Editing an antibody Fv against a Rotaria PDZ domain-containing protein

The starting design is an antibody Fv that sits on a PDZ domain-containing protein from Rotaria, covering a helix, a loop and the neighbouring strands almost entirely with its heavy chain. All the structures and binding effects here are computed predictions, however plausible, and none has been measured.

Target sequence: MEDYLIEVNGQNIENLNHDQVVQCIRAVKHPEPLKLLVADAHTYEYYKGQKKIIHRGLPNIKVMPANRPTC

Starting design: VH: QVQLVQSGAELKKPGASVKLSCKASGYTFTGYMMSWVKQATGQGLEWIGEIIIVLNEIYYNEKFKGRATLTADKSTSTAYMELRSLRSEDSAVYFCARTVGKYLIDIWGTGTTVTVSS VL: DIQMTQSPSSLSASVGDRVTITCKASDHISSDLAWYQQKPGQAPRLLISGASSLETGVPSRFSGSGTGKDYTLTISSLQPEDFATYYCQQYDEAPATFGGGTKVEIK

Predicted complex (target, then binder):
Amino acid sequence: MEDYLIEVNGQNIENLNHDQVVQCIRAVKHPEPLKLLVADAHTYEYYKGQKKIIHRGLPNIKVMPANRPTC
Amino acid sequence: QVQLVQSGAELKKPGASVKLSCKASGYTFTGYMMSWVKQATGQGLEWIGEIIIVLNEIYYNEKFKGRATLTADKSTSTAYMELRSLRSEDSAVYFCARTVGKYLIDIWGTGTTVTVSS
Amino acid sequence: DIQMTQSPSSLSASVGDRVTITCKASDHISSDLAWYQQKPGQAPRLLISGASSLETGVPSRFSGSGTGKDYTLTISSLQPEDFATYYCQQYDEAPATFGGGTKVEIK
């Protein structure tokens, strides 16, 4: 099951083209991690059907990569 | 702990193909890119290409384009590099390498030695 | 492609010496320059990114500097565990390219 990519480091990318998304990813600078906001297809379709703005506070929305509690 | 554990040594004849694996653990696999780097015996380091795993986008060094194929399996957190039409000059250690931002490598894999001999 | 010229190719030094390794890029790389340490039989280890930013866990005797095309790695007081080969890498544009390496031998 493929996840939908929603944000890159806090920037919503849903309306960006492929090259623009790649540029967002490459703009992330070490040591800042690449952080992605993703949703599975069911979750994505559910929120889009309700015309909600998708954000990390909503149920079943994942922040990736998940940082481990230890350094 | 972040780890990139690579498959074992390969002995191949000229003209054969090899597919190397790189198992990632200790981090979210799709949250980083993966590069592959060649180190020939007694020589420097050479970038082969990278895969942006979340997008399944692949970028090759022109030198390896057409012979190298990069893939990733998200379900097993494993990256692969296949190198075709092997020659003796392909004898080297091959590293997978976790990549951040543009092309910076922050974590290197354990390396796989490939030996191509008649 | 951006060529990285690293010098010297090898050097011998005593414990406690100050060691300097240089790396010259064929074009400007906006300080997107990394330094790696590789010990025999091991994978490289990131020491410095962004030309001068020390990676967590790397001893403070390692430092980097430089801008434009000219970059330097300095080991302020060489220790026995610093016996290794060092590589610079530009990561500003594809293909990422590496210097030819500097083998540091401890007398």

Numbering runs sequentially along each chain, with no antibody scheme, and residues marked heavy or light belong to the binder. Along the target helix, heavy M33, I52 and L55 cover V21, V22 and I25, heavy E57 hydrogen bonds to H18, and heavy E50 forms a salt bridge with R26. Heavy K102 and Y103 also lie against that arginine. In the target loop, H30 is surrounded by heavy V100, L104 and D106, with a hydrogen bond from light E55. Toward the strands, heavy V54 meets target L36, and heavy T28 rests on target M64 and P65.

The first mutant is heavy L104W, in CDR-H3, where the leucine lies against target H30. The modelled interface deteriorates, and the Fv can no longer be placed on the target with confidence. An indole is probably too large for the space beside the histidine, so the leucine stays.

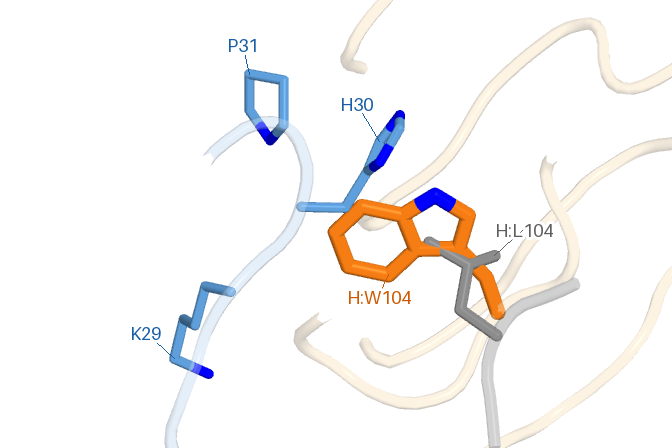
Heavy L104W laid onto the earlier design's pose, with the old side chain gray, the new one orange, and target K29, H30 and P31 blue. Dashes in these pictures mark polar contacts in a single prediction; a bond that most other predictions lack is treated as absent in the text.

Heavy T28W changes the CDR-H1 threonine that rests on target M64 and P65. This improves the modelled interface, and the mutant becomes the best design so far. The tryptophan keeps those contacts and also reaches target L36, which suggests that it covers hydrophobic surface the threonine is too short to reach.

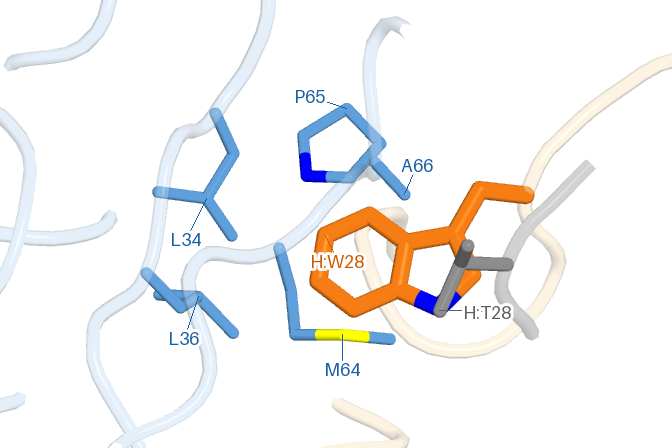
Heavy T28W with target L34, L36, M64, P65 and A66.

Next comes heavy T30M/G31V, in the same loop. The threonine has no consistent partner on the target, and the glycine only grazes target L34. Again the modelled interface improves, and both edits are carried forward. Heavy M30 lies on target M64, while heavy V31 settles against target L34, L36 and M64. Heavy W28 gives up its contact with target L36. The likely gain is fuller burial of this nonpolar patch, though this mutant alone cannot divide the credit between the edits.

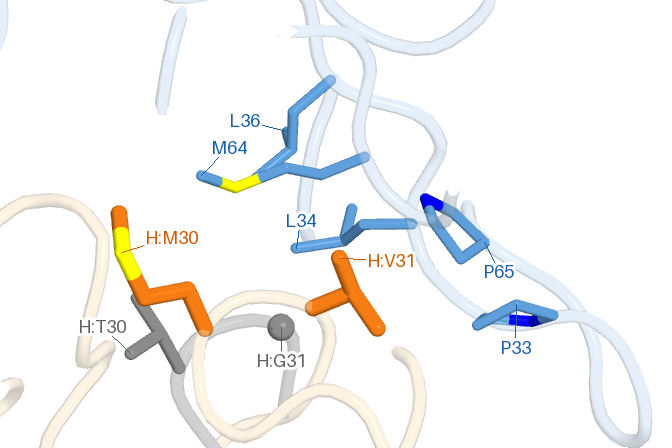
Heavy T30M/G31V with target P33, L34, L36, M64 and P65.

Heavy W28T restores the original threonine in place of a tryptophan that now spans target M64, P65 and A66. The modelled interface is essentially unchanged, and the best design so far keeps its tryptophan. The threonine makes only glancing contact with target P65. Perhaps the tryptophan helps mainly by covering target L36, and matters less once heavy V31 does that job. An edit's value can depend on its neighbours.

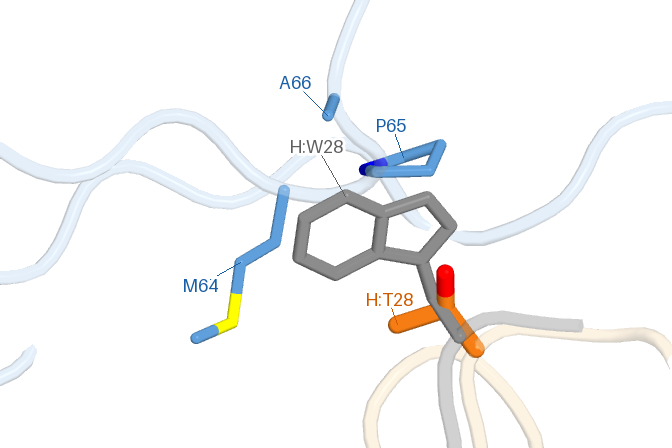
Heavy W28T with target M64, P65 and A66.

In CDR-H3, heavy G101Y puts a ring on a glycine that just brushes target I25, R26 and V28. The modelled interface deteriorates sharply, and no reliable binding arrangement emerges. The glycine probably lets the loop pass close to the end of the target helix, or allows a backbone shape that other residues resist.

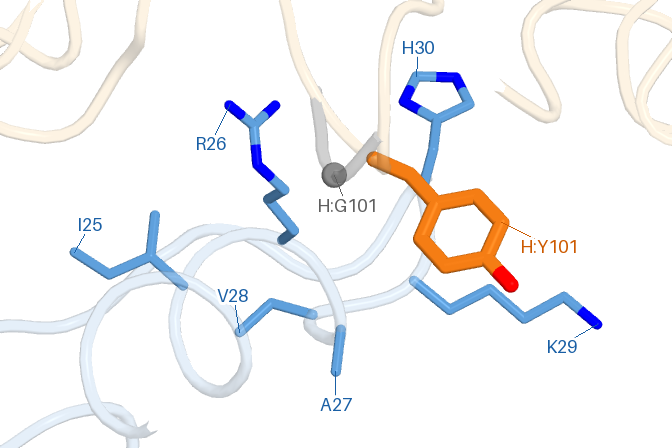
Heavy G101Y with the target stretch from I25 to H30.

Heavy V31Y/Y103E replaces the valine on target L34, L36 and M64, along with the tyrosine that lies against target R26 and by now also hydrogen bonds to it. The result is a large deterioration of the modelled interface. Heavy Y31 keeps target L36 and M64 but loses L34, and heavy E103 forms a salt bridge with target R26. Elsewhere, heavy I52 picks up target V22, heavy M33 leaves target I25, and a backbone hydrogen bond from heavy K102 to target R26 disappears. Either edit could be responsible. The ring may fit the patch less well than valine, and another acid may add little to an arginine already paired with heavy E50.

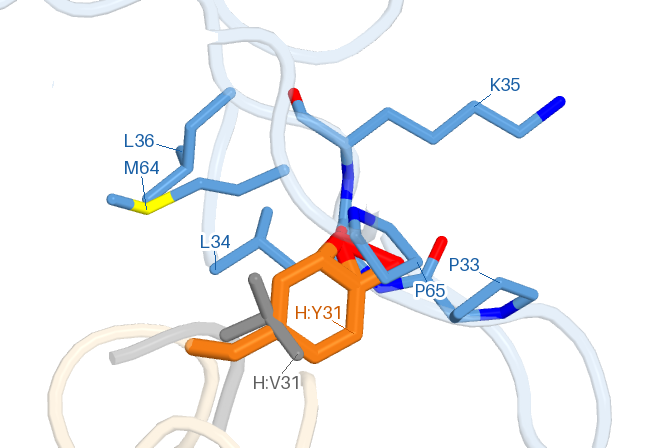
Heavy V31Y with target L34, K35, L36 and M64.

Heavy L104Y/D106G changes residues that both press against target H30. Here the modelled interface deteriorates badly, leaving a placement too uncertain for contacts to be read. Adding bulk at one position while removing the side chain at the other plausibly spoils the recess that holds the histidine.

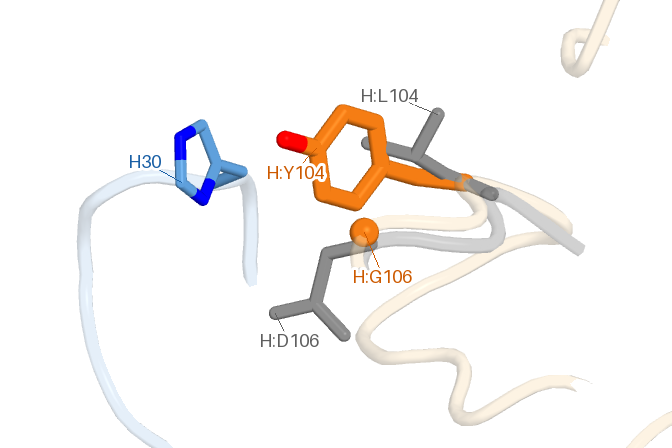
Heavy L104Y/D106G with target H30.

Heavy G101L tries an aliphatic side chain at the glycine that skims target I25, R26 and V28. A steep deterioration of the modelled interface follows, with no dependable pose. Since leucine fares like tyrosine, the trouble seems to be added bulk or lost backbone freedom, and not something peculiar to a ring.

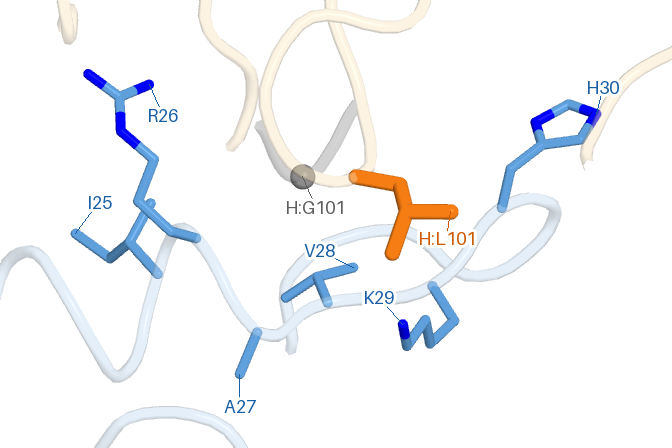
Heavy L104's loop neighbour G101 changed to leucine (G101L), laid onto the earlier design's pose, with target I25 to H30.

With heavy L104N/D106S, the leucine and aspartate flanking target H30 become small, neutral polar residues. The modelled interface deteriorates. Both new side chains only graze the histidine, and the backbone hydrogen bond to target R26 shifts from heavy K102 to heavy G101. Looser enclosure of the histidine ring is the likely cost, although the effects of the edits cannot be separated.

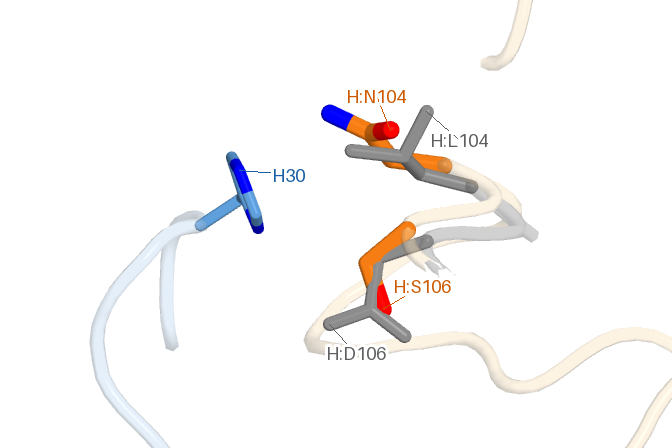
Heavy L104N/D106S with target H30.

Heavy V31G removes the side chain that sits on target L34, L36 and M64, leaving heavy M30 in place. This edit makes the modelled interface deteriorate. The glycine scarcely reaches target L34, and heavy M30 comes off target M64. Heavy W28 regains target L36, but that does not make up the loss. As a single edit, this shows that the valine contributes in the model, probably through its own packing and by helping to position the methionine.

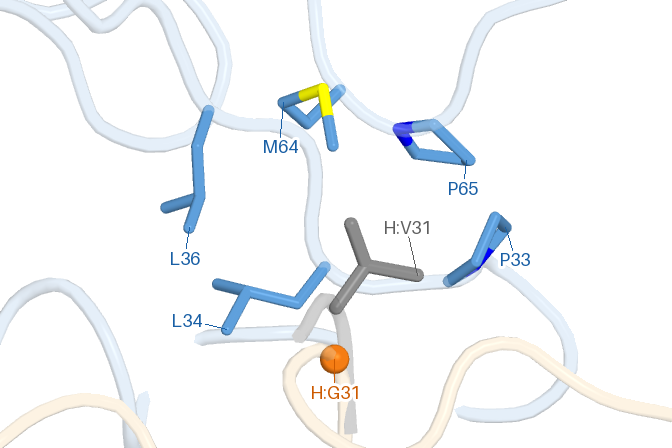
Heavy V31G with target P33, L34, L36, M64 and P65.

Heavy E57D/V100T shortens the CDR-H2 glutamate, which at this stage touches target H18 without a hydrogen bond, and swaps a methyl for a hydroxyl on the valine beside target H30. The modelled interface improves, so both edits join heavy T28W/T30M/G31V in the best design so far. Heavy D57 both touches and hydrogen bonds to target H18, heavy T100 stays against target H30, and heavy K102 stops packing against target R26. The shorter acid may present its carboxylate at a better distance, while threonine keeps valine's branched shape next to a polar ring. Neither edit is tested alone, so the gain belongs to the pair.

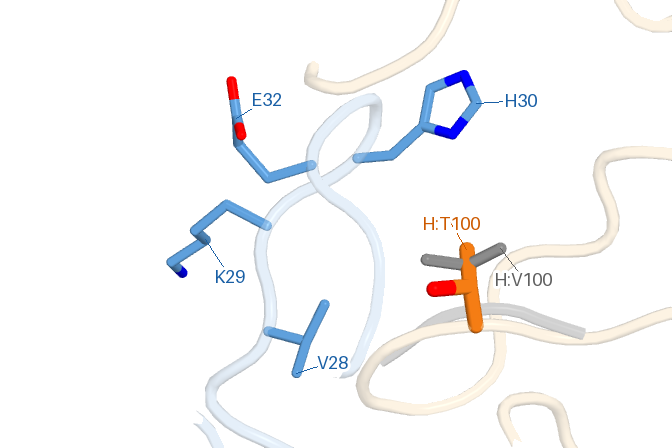
Heavy V100T with target V28, K29, H30 and E32.

Heavy L104P puts proline in place of the leucine against target H30. The modelled interface deteriorates severely, and the Fv has no trustworthy position on the target. Proline lacks leucine's reach, restricts the backbone and removes an amide hydrogen, any of which could disturb CDR-H3.

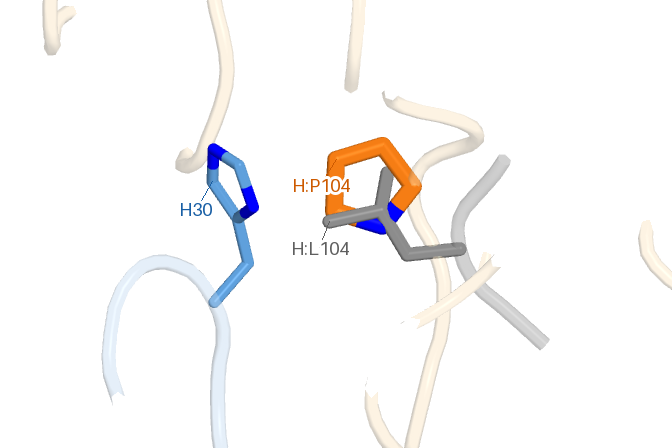
Heavy L104P with target H30.

Heavy G101F/Y103H alters the glycine lightly touching target I25, R26 and V28, and the tyrosine that lies along target R26 and hydrogen bonds to it. There is a large deterioration in the modelled interface, with no pose firm enough to interpret. Phenylalanine fits the pattern of the other replacements for this glycine, but losing the tyrosine may contribute too.

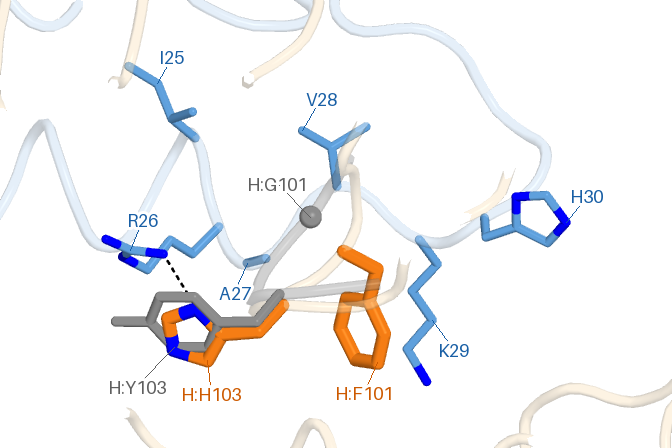
Heavy G101F/Y103H with the target stretch from I25 to H30.

In CDR-H2, heavy I52L/Y59L replaces an isoleucine resting on target V22 and a tyrosine at the fringe of target H18, V22 and R26. With this pair the modelled interface deteriorates. Heavy L52 touches target V22 and I25, while heavy L59 only brushes target R26. Heavy L55 gains target V22 and heavy V31 gains target P65, but heavy M33 loses target I25, and heavy K102 comes close to the likewise positive target K29. The new leucine at heavy 52 may displace the methionine, and charge repulsion may further offset the added packing.

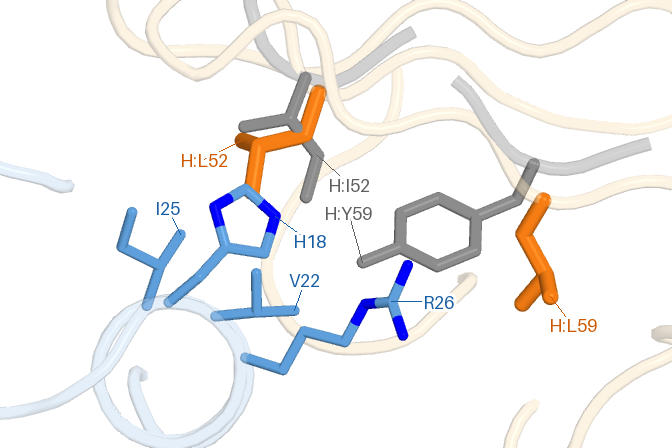
Heavy I52L/Y59L with target H18, V22, I25 and R26.

Heavy G101T/L104Q brings polar side chains to the glycine near target I25, R26 and V28 and to the leucine on target H30. The modelled interface deteriorates greatly. Heavy T101 hydrogen bonds to the backbone of target V28, heavy Q104 stays on target H30, and heavy T100 gains a hydrogen bond to that histidine. Heavy V31 also forms a backbone hydrogen bond with target L34, and heavy Y32 meets target P33. However, heavy M33 loses target I25, and heavy Y103 loses its hydrogen bond to target R26. The contacts alone do not explain so large a drop, though making room for the threonine may shift the Fv on the helix.

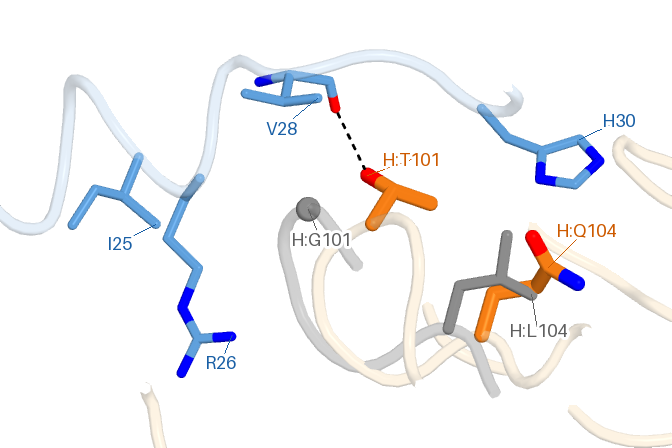
Heavy G101T/L104Q with target I25, R26, V28 and H30.

Heavy D57G/T100P replaces the aspartate bonded to target H18 and the threonine against target H30. The modelled interface deteriorates by a wide margin. Heavy G57 makes no lasting contact, while heavy P100 still touches target H30. Heavy D106 comes away from that histidine, and heavy K102 loses its backbone hydrogen bond to target R26. Heavy V31 trades target L34 for P65, and heavy L55 picks up target H18 and V22. A lost polar anchor and a distorted CDR-H3 are both plausible causes.

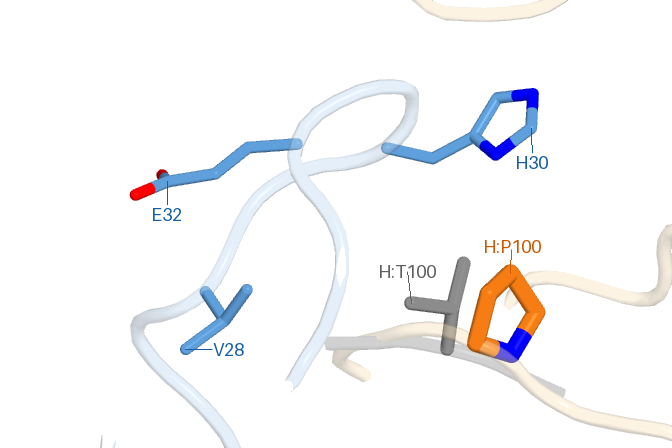
Heavy T100P with target V28, H30 and E32.

The best design overall carries heavy T28W/T30M/G31V/E57D/V100T, with the light chain unchanged. Its modelled interface is greatly improved over the start, although confidence in that interface is only moderate.

Final design: VH: QVQLVQSGAELKKPGASVKLSCKASGYWFMVYMMSWVKQATGQGLEWIGEIIIVLNDIYYNEKFKGRATLTADKSTSTAYMELRSLRSEDSAVYFCARTTGKYLIDIWGTGTTVTVSS VL: DIQMTQSPSSLSASVGDRVTITCKASDHISSDLAWYQQKPGQAPRLLISGASSLETGVPSRFSGSGTGKDYTLTISSLQPEDFATYYCQQYDEAPATFGGGTKVEIK

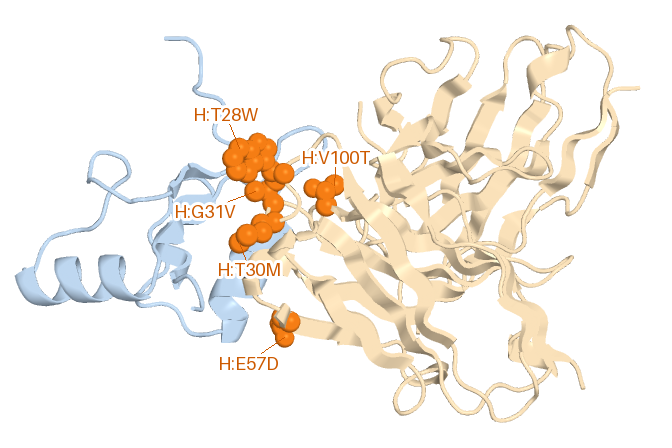
The whole final complex, with the target pale blue, the binder pale orange, and the side chains that differ from the start as orange spheres.

Against this target, the predictions favor hydrophobic cover from CDR-H1 over target L34, L36 and M64. A compact valine at heavy 31 has the clearest support, with methionine beside it at heavy 30, while tryptophan at heavy 28 appears optional once both are present. On the helix, they favor keeping nonpolar heavy M33, I52 and L55 over target V21, V22 and I25, and a short hydrogen bonding acid at heavy 57 for target H18. Target R26 is held by heavy E50, the ring and hydroxyl of heavy Y103, and the backbone of heavy K102.

Around target H30, the favored design has threonine at heavy 100, leucine at heavy 104, and the acids heavy D106 and light E55. The predictions argue against replacing heavy G101, and against aromatic residues or proline at heavy 104. Polar residues there also fare poorly, though they appear only alongside other edits. Nor do the predictions reward a new salt bridge or hydrogen bond when it comes with a looser hold on target I25 and lost hydrogen bonding to target R26.